Nanobody design against a DUF4085 domain-containing protein

The target is a DUF4085 domain-containing protein from Oscillospiraceae, and the sequence used may be one domain of it. The site is largely helical, with contributions from loops and a strand, and mixes aromatic and aliphatic side chains with polar ones.

Target sequence: MKYFKKEYWEMMNSIDKNERNEAFEKWNNSVRKYSAEFEKASADLPEAFLKHYLNSQNFHDAIVTQINYMTIGDDKGKVDIGISTVENHYVITYLDVEKFLVDIPQDKHWLGGEMRWGYDEFEKVKGGLWEHRILTDGGEIQIIYKKLKIQ

Starting nanobody: QVQLVESGGGLVQAGGSLRLSCAVSGRTLSLMIIGWFRQAPGKEREFVAGISWNGGTTYVADSAKGRFTISRDNAKNSVYLQMDSLKPEDTALYYCAALLLWGSGYLYIPEAYAYWGQGTQVTVSS

Modelled complex:
């Protein structure tokens, strides 16, 4: 994550008031910076995706139901992420995937419950590609891709 | 680049009504909550009411419940606080603020809000 960092999110749940207030300040600085970046980037995201995304509050608190990766011939990657909101189920499809990283640490403090989508970040990167970074309560997902669809 | 501008404050007699407006400019994240805080002289800022940016969910503090109503006009990118049955204890500087949506415990915490307006004065005479 570049803006919505896991350590800030964890510090906001600290019992120490000074630690929480410091985390709020850092988080709010990230909110202001990313809001400016998203304003620029969102003009080039697919309109069908934006409708579902914005109407579902950027999928905040959605349940991640599945993560699928497929290598199609000629080293082209496809990723599907299934999510459930309160009212709907969506599958987000990433095409021409050049990087796919899932960092889900298995430790004794991970509750092992449902994986909840917290916050995410879109960035335009070199070569006409996109980066989507997703912070969940169970770990982080990073996808570098060319095209995005939602169903 | 998000900016919040309050208007509609003024002097009113007890039992009267005022409508505060918060004009939101710039591109907001859809998961944000727009909230109203107030600060009386010598007191800390306290939460009054909030509304989700899509207008679907409202929150009202116990001190304002039944008297204050929060609403959103999507066409005007504005949030309104309708204040009825005003009391002298409602006298305060009223602020509009924006919170990125996360756990319910942060709604009442001023430090959790990323954007703030300059405030509008409400004075309720006895």
């Amino acid at each position: 994550m570049k803006y919505f960092k896991k350590e800030y999110w964890e510090m906001m749940n600290s019992i120490d008031k000074n630690e929480r207030n410091e985390a709020f300040e850092k988080w709010n600085n990230s909110v202001r910076k990313y809001s400016a970046e998203f304003e620029k980037a969102s003009a080039d995201l697919p309109e069908a995706f934006l409708k579902h995304y914005l109407n579902s509050q950027n999928f905040h608190d959605a349940i991640v139901t599945q993560i699928n990766y497929m290598t199609i011939g000629d080293d082209k990657g496809k990723v599907d992420i299934g999510i459930s909101t309160v009212e709907n189920h969506y599958v987000i499809t990433y095409l021409d995937v050049e990087k796919f990283l899932v960092d889900i640490p298995q430790d004794k403090h991970w509750l092992g419950g449902e994986m909840r989508w917290g916050y995410d970040e879109f960035e335009k990167v070199k070569g006409g590609l996109w980066e989507h970074r997703i912070l969940t309560d169970g770990g982080e997902i990073q996808i570098i891709y060319k095209k995005l669809k939602i169903q | 680049q998000v900016q919040l501008v309050e208007s509609g404050g003024g002097l009113v007699q007890a039992g009267g009504s005022l409508r505060l407006s918060c004009a939101v400019s710039g591109r907001t994240l859809s998961l944000m909550i727009i909230g109203w805080f107030r600060q009386a002289p010598g007191k800390e800022r306290e939460f009054v009411a909030g509304i989700s940016w899509n207008g679907g969910t409202t929150y009202v503090a116990d001190s304002a419940k039944g008297r204050f109503t929060i609403s959103r006009d999507n066409a005007k990118n504005s949030v309104y606080l309708q204040m009825d049955s005003l009391k002298p204890e409602d006298t305060a500087l009223y602020y509009c603020a924006a919170l990125l949506l996360w756990g319910s415990g942060y709604l009442y915490i001023p430090e959790a809000y990323a954007y703030w307006g300059q405030g509008t004065q409400v004075t309720v005479s006895s």

Numbering runs sequentially along each chain, not by an antibody scheme. Every structure here, and every gain or loss in binding, is a computed estimate rather than a measurement.

The starting nanobody is the initial working design. Its CDR1 meets target Gln57 and Asn58, while CDR3 lies along target Phe24, Asn28, Val31 and Arg32 and reaches Met12 and Tyr119.

Ala114Trp, in CDR3, seems in the prediction to hurt binding badly. The alanine packs against target Asn28, whereas the mutant has no reliable placement on the target. An indole probably cannot fit where a methyl group sits close to a helix.

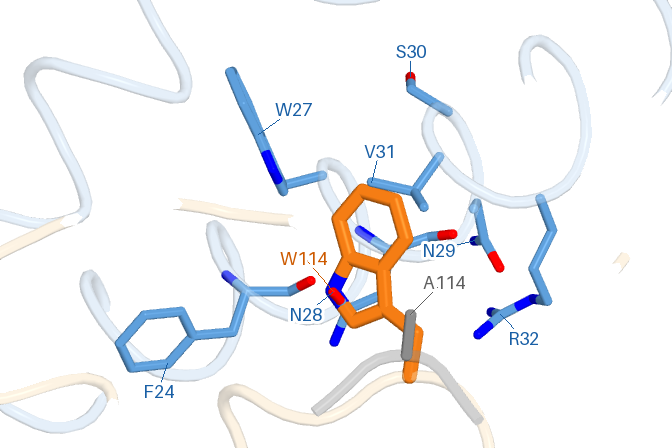
Ala114Trp on the earlier pose near target Asn28, Val31 and Arg32, with the old side chain gray, the new one orange and target residues blue. Only one of the repeated predictions is pictured each time, with dashes for its possible hydrogen bonds; some don't hold up in repeat predictions, and the text doesn't count them.

The predicted affinity of the CDR3 mutant Tyr113Lys with Ala114Val comes out far behind the working design. Tyr113 only grazes target Asn28 and Ala114 rests against it, but the mutant finds no credible pose. Branched valine may crowd the helix, or lysine may be unwelcome near target Arg32.

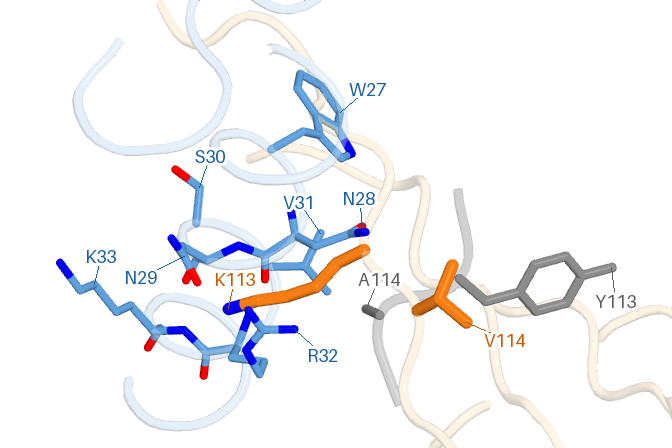
Tyr113Lys and Ala114Val on the earlier pose, beside target Asn28, Val31 and Arg32.

With Tyr115Phe in CDR3, the binder is predicted to hold the target more firmly. Tyrosine packs against target Arg32, and phenylalanine keeps that contact while adding Val31. Losing the hydroxyl plausibly lets the ring settle nearer this nonpolar side chain. Elsewhere, binder Leu29 gains target Tyr34 and binder Leu31 loses target Asn58. This mutant becomes the working design.

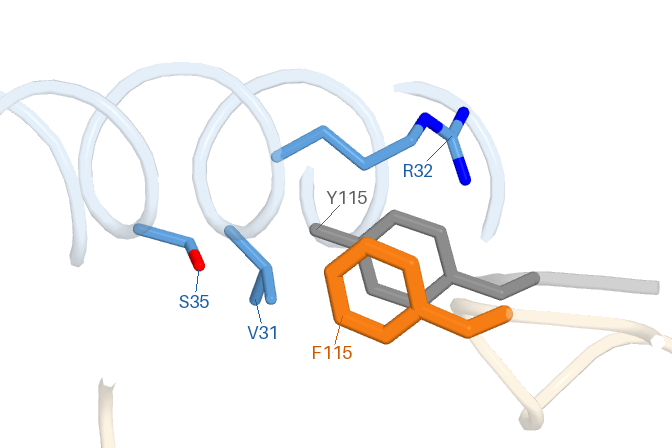
Tyr115Phe with target Val31, Arg32 and Ser35.

Together, Leu29Glu, Asn54Asp and Ile109Lys seem to hurt modelled binding severely. In the working design, CDR1 Leu29 lies against target Tyr34, Ser35 and Phe38, CDR2 Asn54 brushes target Gln57, and CDR3 Ile109 covers target Phe24. The mutant cannot be placed with confidence. Putting charges against aromatic surfaces is a likely cause, though no single substitution can be blamed.

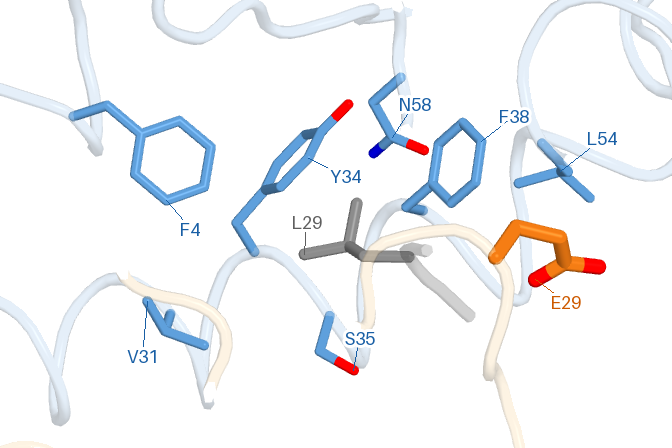
Leu29Glu on the earlier pose, among target Tyr34, Ser35 and Phe38.

Leu100Ile with Phe115Gly, both in CDR3, comes out far behind in computed affinity. Both original residues contact target Val31, Phe115 also covers target Arg32, and no dependable pose survives their replacement. Glycine removes the ring and loosens the backbone, while isoleucine branches closer to the main chain than leucine. Either could unsettle the loop.

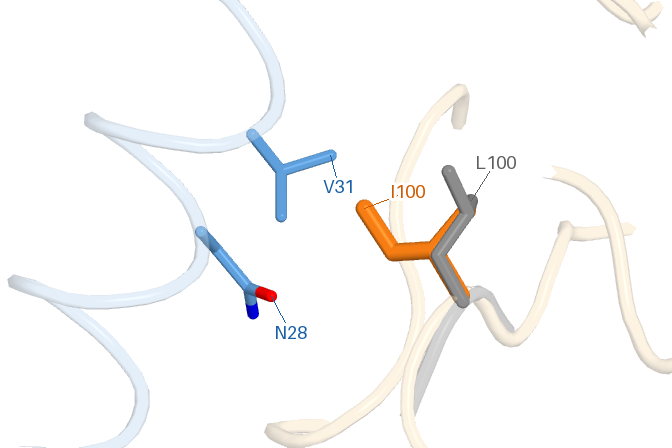
Leu100Ile on the earlier pose, near target Asn28 and Val31.

With Ala112Asn in CDR3, the binder is expected to grip the target less firmly. Alanine sits against target Phe24, but asparagine only skims Phe24 and Asn28, and the pose shifts. Binder Tyr106 and Ile109 also come off target Phe24, and fresh contacts with target Phe4, Leu54 and Gln57 do not make up for it. A larger, polar side chain appears to disturb the cluster around that ring.

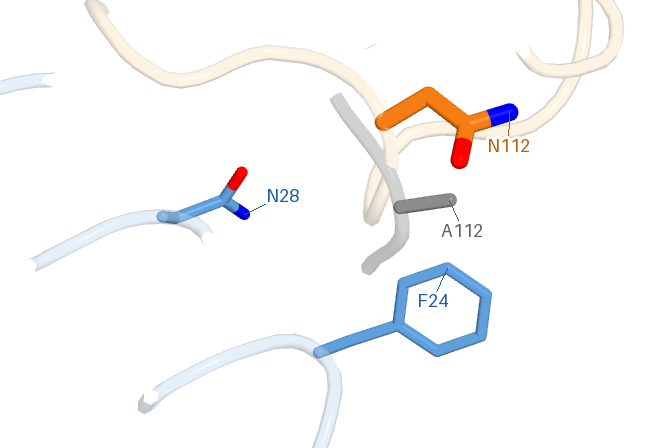
Ala112Asn beside target Phe24 and Asn28.

The CDR3 pair Leu100Glu and Leu101Lys seems, by prediction, to do great harm to binding. Leu100 contacts target Val31 and Leu101 nestles among target Met12, Phe24 and Trp27, while the charged mutant has no trustworthy pose. Shedding water from charged groups is costly, and these nonpolar partners probably offer little in return.

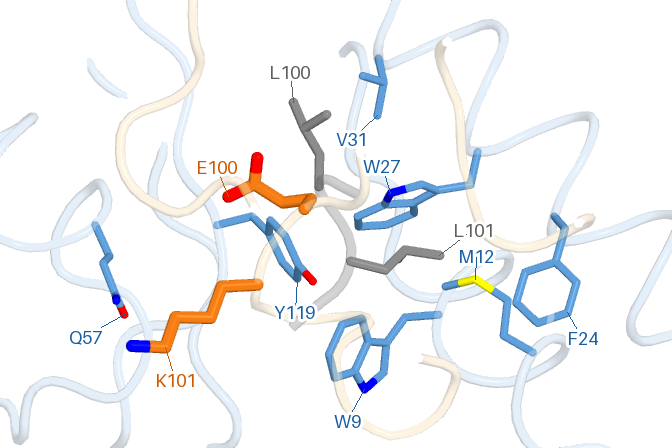
Leu100Glu and Leu101Lys on the earlier pose, with target Met12, Phe24, Trp27 and Val31.

For Leu29Lys, Leu100Pro and Tyr106Met, predicted affinity falls far behind the working design. The original residues contact target Tyr34, Ser35 and Phe38 from CDR1, and Val31 and Phe24 from CDR3. No convincing complex emerges for the mutant. Position 29 again receives a charge, now of the opposite sign, but proline could equally distort CDR3.

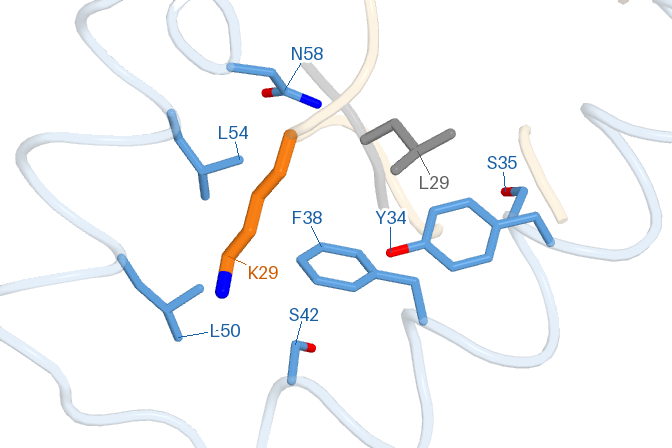
Leu29Lys on the earlier pose, near target Tyr34, Ser35 and Phe38.

With Arg27Pro, Leu101Val and Phe115Tyr, the modelled binder holds on less firmly. In CDR1, proline packs against target Ser35 and Glu39, where arginine made only glancing contact with Glu39 and Leu54. The shorter Val101 keeps target Met12 and Trp27 but loses Phe24, and Tyr115 gives up target Val31. Binder Trp102 also stops packing against target Tyr119. Thinner nonpolar coverage by CDR3 may outweigh the gains.

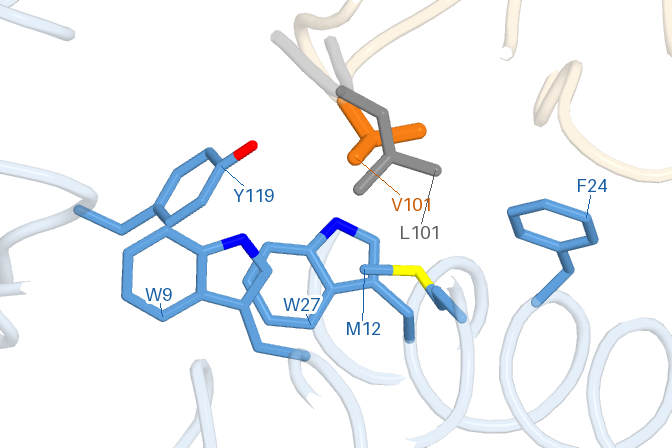
Leu101Val with target Met12, Phe24 and Trp27.

Three CDR3 substitutions, Trp102Tyr, Ala112Arg and Tyr113Phe, jointly seem to hurt predicted binding. Tryptophan packs against target Gln57, His60 and Tyr119, whereas tyrosine retains only the backbone hydrogen bond to Tyr119. Arg112 still contacts target Phe24, and position 113 remains at the fringe of target Asn28. The lost packing is one possible cause, and the bulk and charge at 112 another.

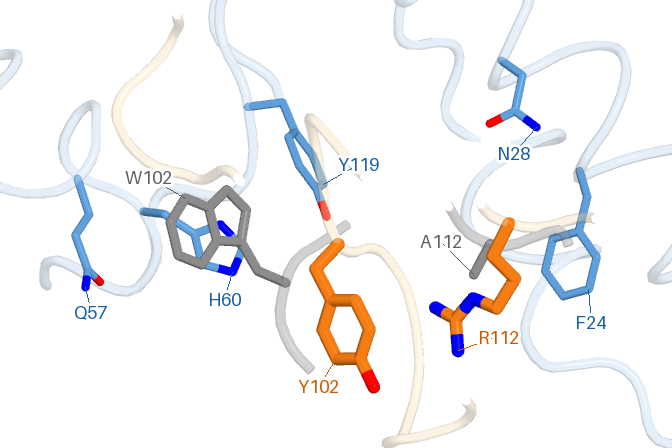
Trp102Tyr and Ala112Arg with target Phe24, Gln57, His60 and Tyr119.

Asn54Arg with Phe115Tyr comes out behind in computed affinity. The CDR2 arginine trades a light touch on target Gln57 for packing against Leu54, and Tyr115 hydrogen-bonds to target Arg32 in place of packing against Val31 and Arg32. The pose shifts, giving binder Arg27 a salt bridge to target Glu39 but pulling binder Leu29 off target Tyr34 and Phe38. The new polar bonds apparently do not repay the lost packing.

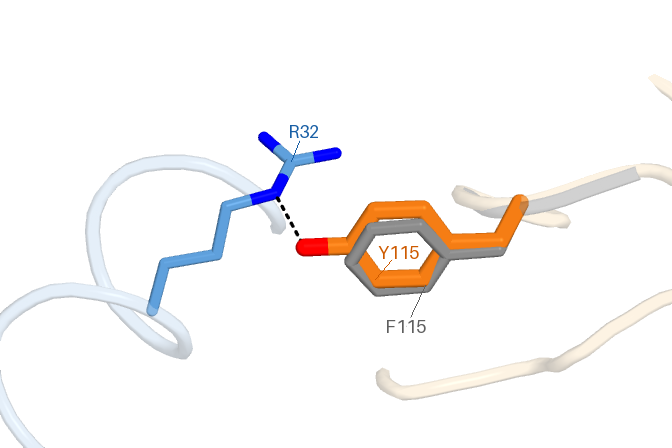
Phe115Tyr beside target Arg32, with the old binder laid onto the new pose.

With Asn54Tyr alone, the binder is predicted to hold the target less firmly. The CDR2 asparagine hardly reaches target Gln57, while tyrosine packs against both Asn55 and Gln57. The contacts do not explain this loss.

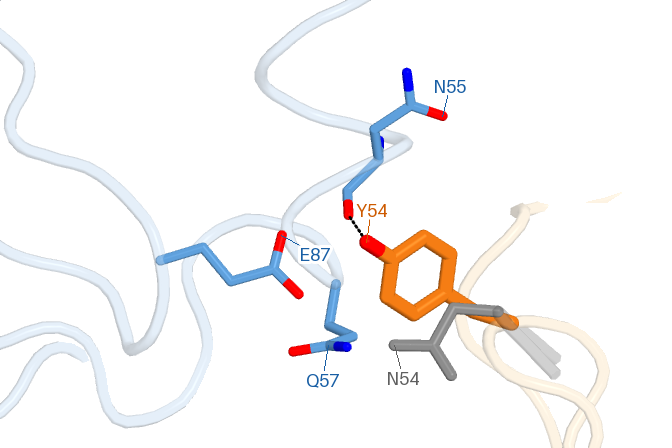
Asn54Tyr near target Asn55, Gln57 and Glu87.

Leu100Tyr with Tyr106Phe, both in CDR3, seems to help modelled binding. Leucine contacts only target Val31, but tyrosine spans Phe4, Val31 and Tyr119, with a backbone hydrogen bond to Trp27. Phe106 keeps target Phe24 and adds Met12. The larger ring at 100 and the less polar one at 106 both plausibly suit this hydrophobic surface, so the credit is shared. The mutant becomes the working design.

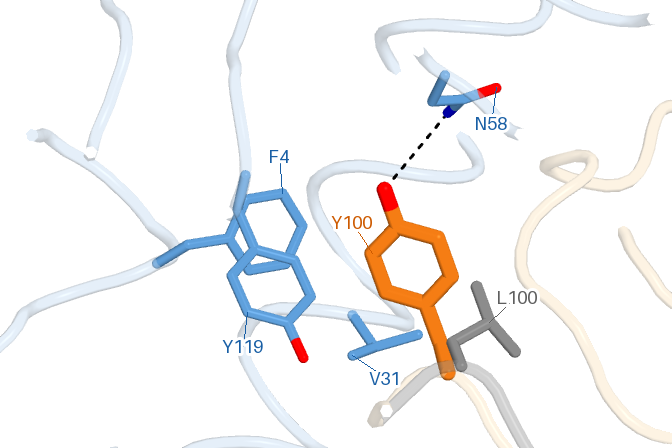
Leu100Tyr among target Phe4, Val31 and Tyr119.

The predicted affinity of Arg27Ile with Tyr100Leu comes out behind the new working design. Arg27 now packs against target Glu39 and Ser42 and hydrogen-bonds to Ser42, whereas isoleucine makes no lasting contact. Leu100 retains target Phe4 and Val31 but loses Tyr119 and the backbone bond to Trp27. Either loss could contribute.

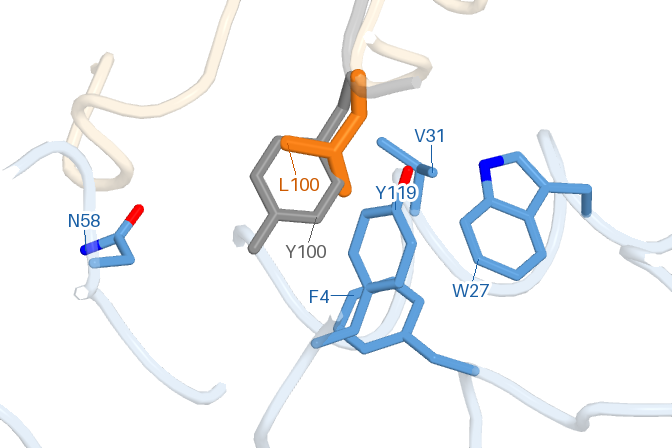
Tyr100Leu with target Phe4, Trp27, Val31 and Tyr119.

With Arg27Ile, Met32Tyr and Trp102Gln, the binder is predicted to hold the target more firmly. Ile27 gives up target Ser42 and only grazes Glu39, but neighbouring binder Thr28 gains hydrogen bonds to target Glu39 and packing against Leu54. In CDR1, Tyr32 lightly touches target Val31 and Ser35, where methionine had no stable contact. Gln102 hydrogen-bonds to target Tyr119, replacing tryptophan's backbone bond to that residue and its packing against His60.

The gain may come from a reseated CDR1, the glutamine or both. Since Arg27Ile is compatible with an improvement here, suspicion for the previous loss leans toward Tyr100Leu. All three substitutions enter the working design.

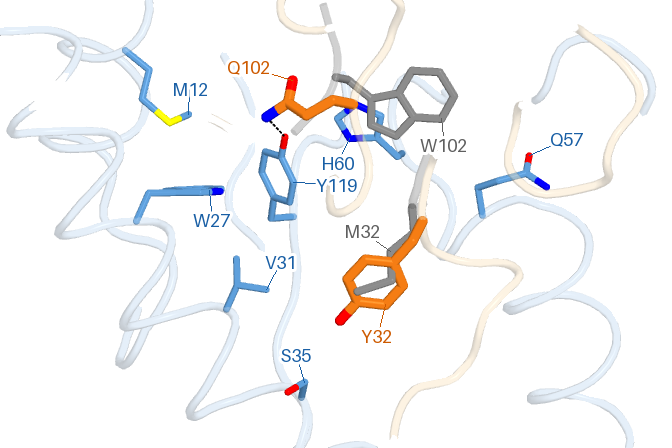
Met32Tyr and Trp102Gln with target Val31, Ser35, His60 and Tyr119.

Tyr32Arg seems to hurt binding in the prediction. The new arginine hydrogen-bonds to target Gln57 instead of brushing Val31 and Ser35. Meanwhile, binder Thr28 exchanges its hydrogen bonds to target Glu39 and its Leu54 contact for packing against Phe38 and Glu39. This suggests that the tyrosine helps position CDR1 despite touching little itself.

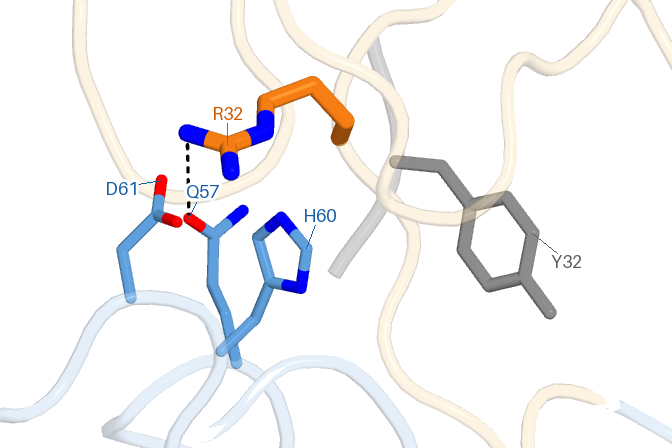
Tyr32Arg near target Gln57, His60 and Asp61, with the old binder laid onto the new pose.

Tyr32Met, Tyr100Leu and Ala112Gly together come out behind in expected affinity. Met32 has no persistent contact, and binder Thr28 rearranges just as it does with arginine at 32. Gly112 keeps only a faint touch on target Phe24 and Asn28. Leu100 preserves tyrosine's packing partners and adds target Trp27, so the contacts point more toward positions 32 and 112.

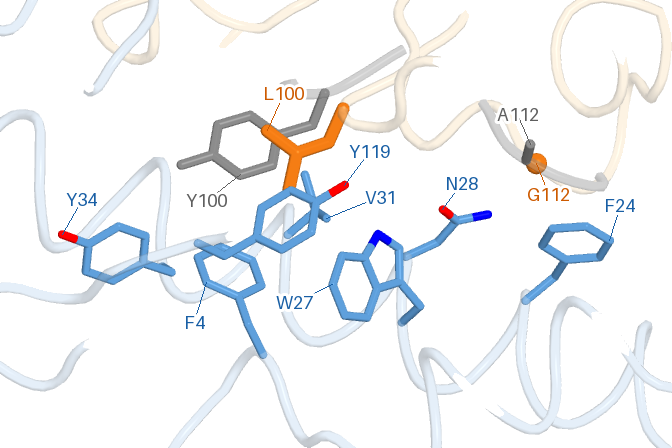
Tyr100Leu and Ala112Gly with target Phe4, Phe24, Trp27, Val31 and Tyr119.

With Thr28Val, Leu31Ile and Ile109Arg, the binder's predicted hold is weaker. Valine keeps target Leu54 but, lacking threonine's hydroxyl, loses the hydrogen bonding to Glu39. Ile31 contacts target Leu54, Gln57 and Asn58 as leucine does. Arg109 leaves target Phe24 and sits near target Arg20, where like charges would repel. Positions 28 and 109 are therefore the likelier causes.

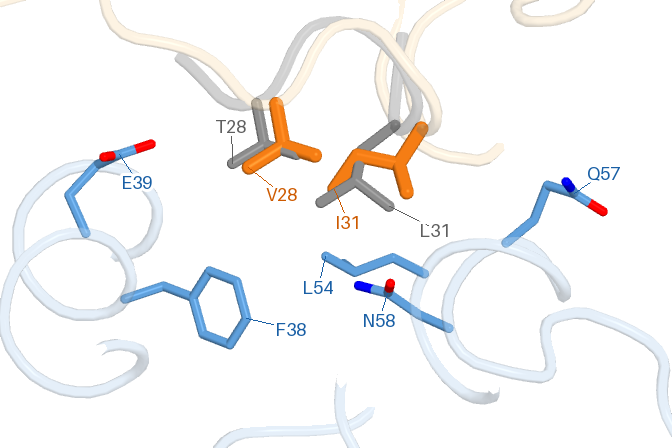
Thr28Val and Leu31Ile with target Glu39, Leu54, Gln57 and Asn58.

The best design overall carries Arg27Ile, Met32Tyr, Leu100Tyr, Trp102Gln, Tyr106Phe and Tyr115Phe. It is predicted to bind far better than the starting nanobody, and its interface is modelled with confidence.

Final sequence: QVQLVESGGGLVQAGGSLRLSCAVSGITLSLYIIGWFRQAPGKEREFVAGISWNGGTTYVADSAKGRFTISRDNAKNSVYLQMDSLKPEDTALYYCAALYLQGSGFLYIPEAYAFWGQGTQVTVSS

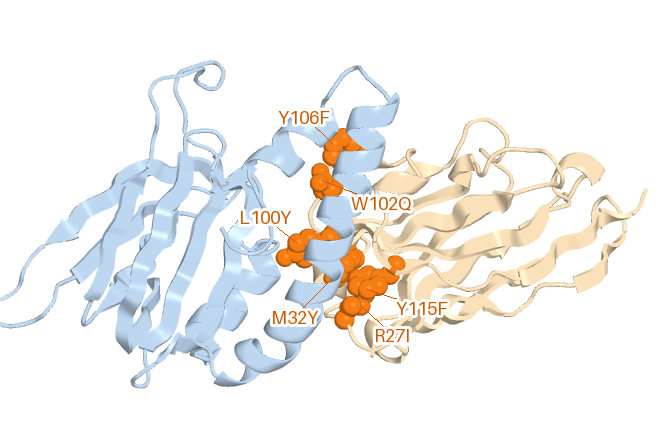
The final complex, with the target pale blue, the binder pale orange and side chains that differ from the start as orange spheres.

The predictions favor a CDR3 that covers the target's nonpolar surface. Binder Tyr100 spans target Phe4, Val31 and Tyr119, and binder Phe106, Ile109 and Ala112 gather around target Phe24. Binder Leu101 ends up against target Gln57, Asn58, His60 and Tyr119, with backbone bonds to the last two, beside the bond from binder Gln102 to target Tyr119. Alanine is preferred at binder positions 112 and 114, and phenylalanine over tyrosine at 115, against target Arg32. In CDR1, the favored arrangement has Thr28 bonding to target Glu39, Leu31 against target Leu54, Gln57 and Asn58, and Tyr32 apparently supporting the loop.

The predictions argue against bulk at binder position 114, asparagine or glycine at 112, arginine at 32 and large side chains at 54. They also disfavor charge at 29, 100, 101 and 109, although that evidence, like the case against Gly112 and Arg54, comes only from combined substitutions. An added hydrogen bond or salt bridge is not enough to improve predicted binding when existing contacts are displaced.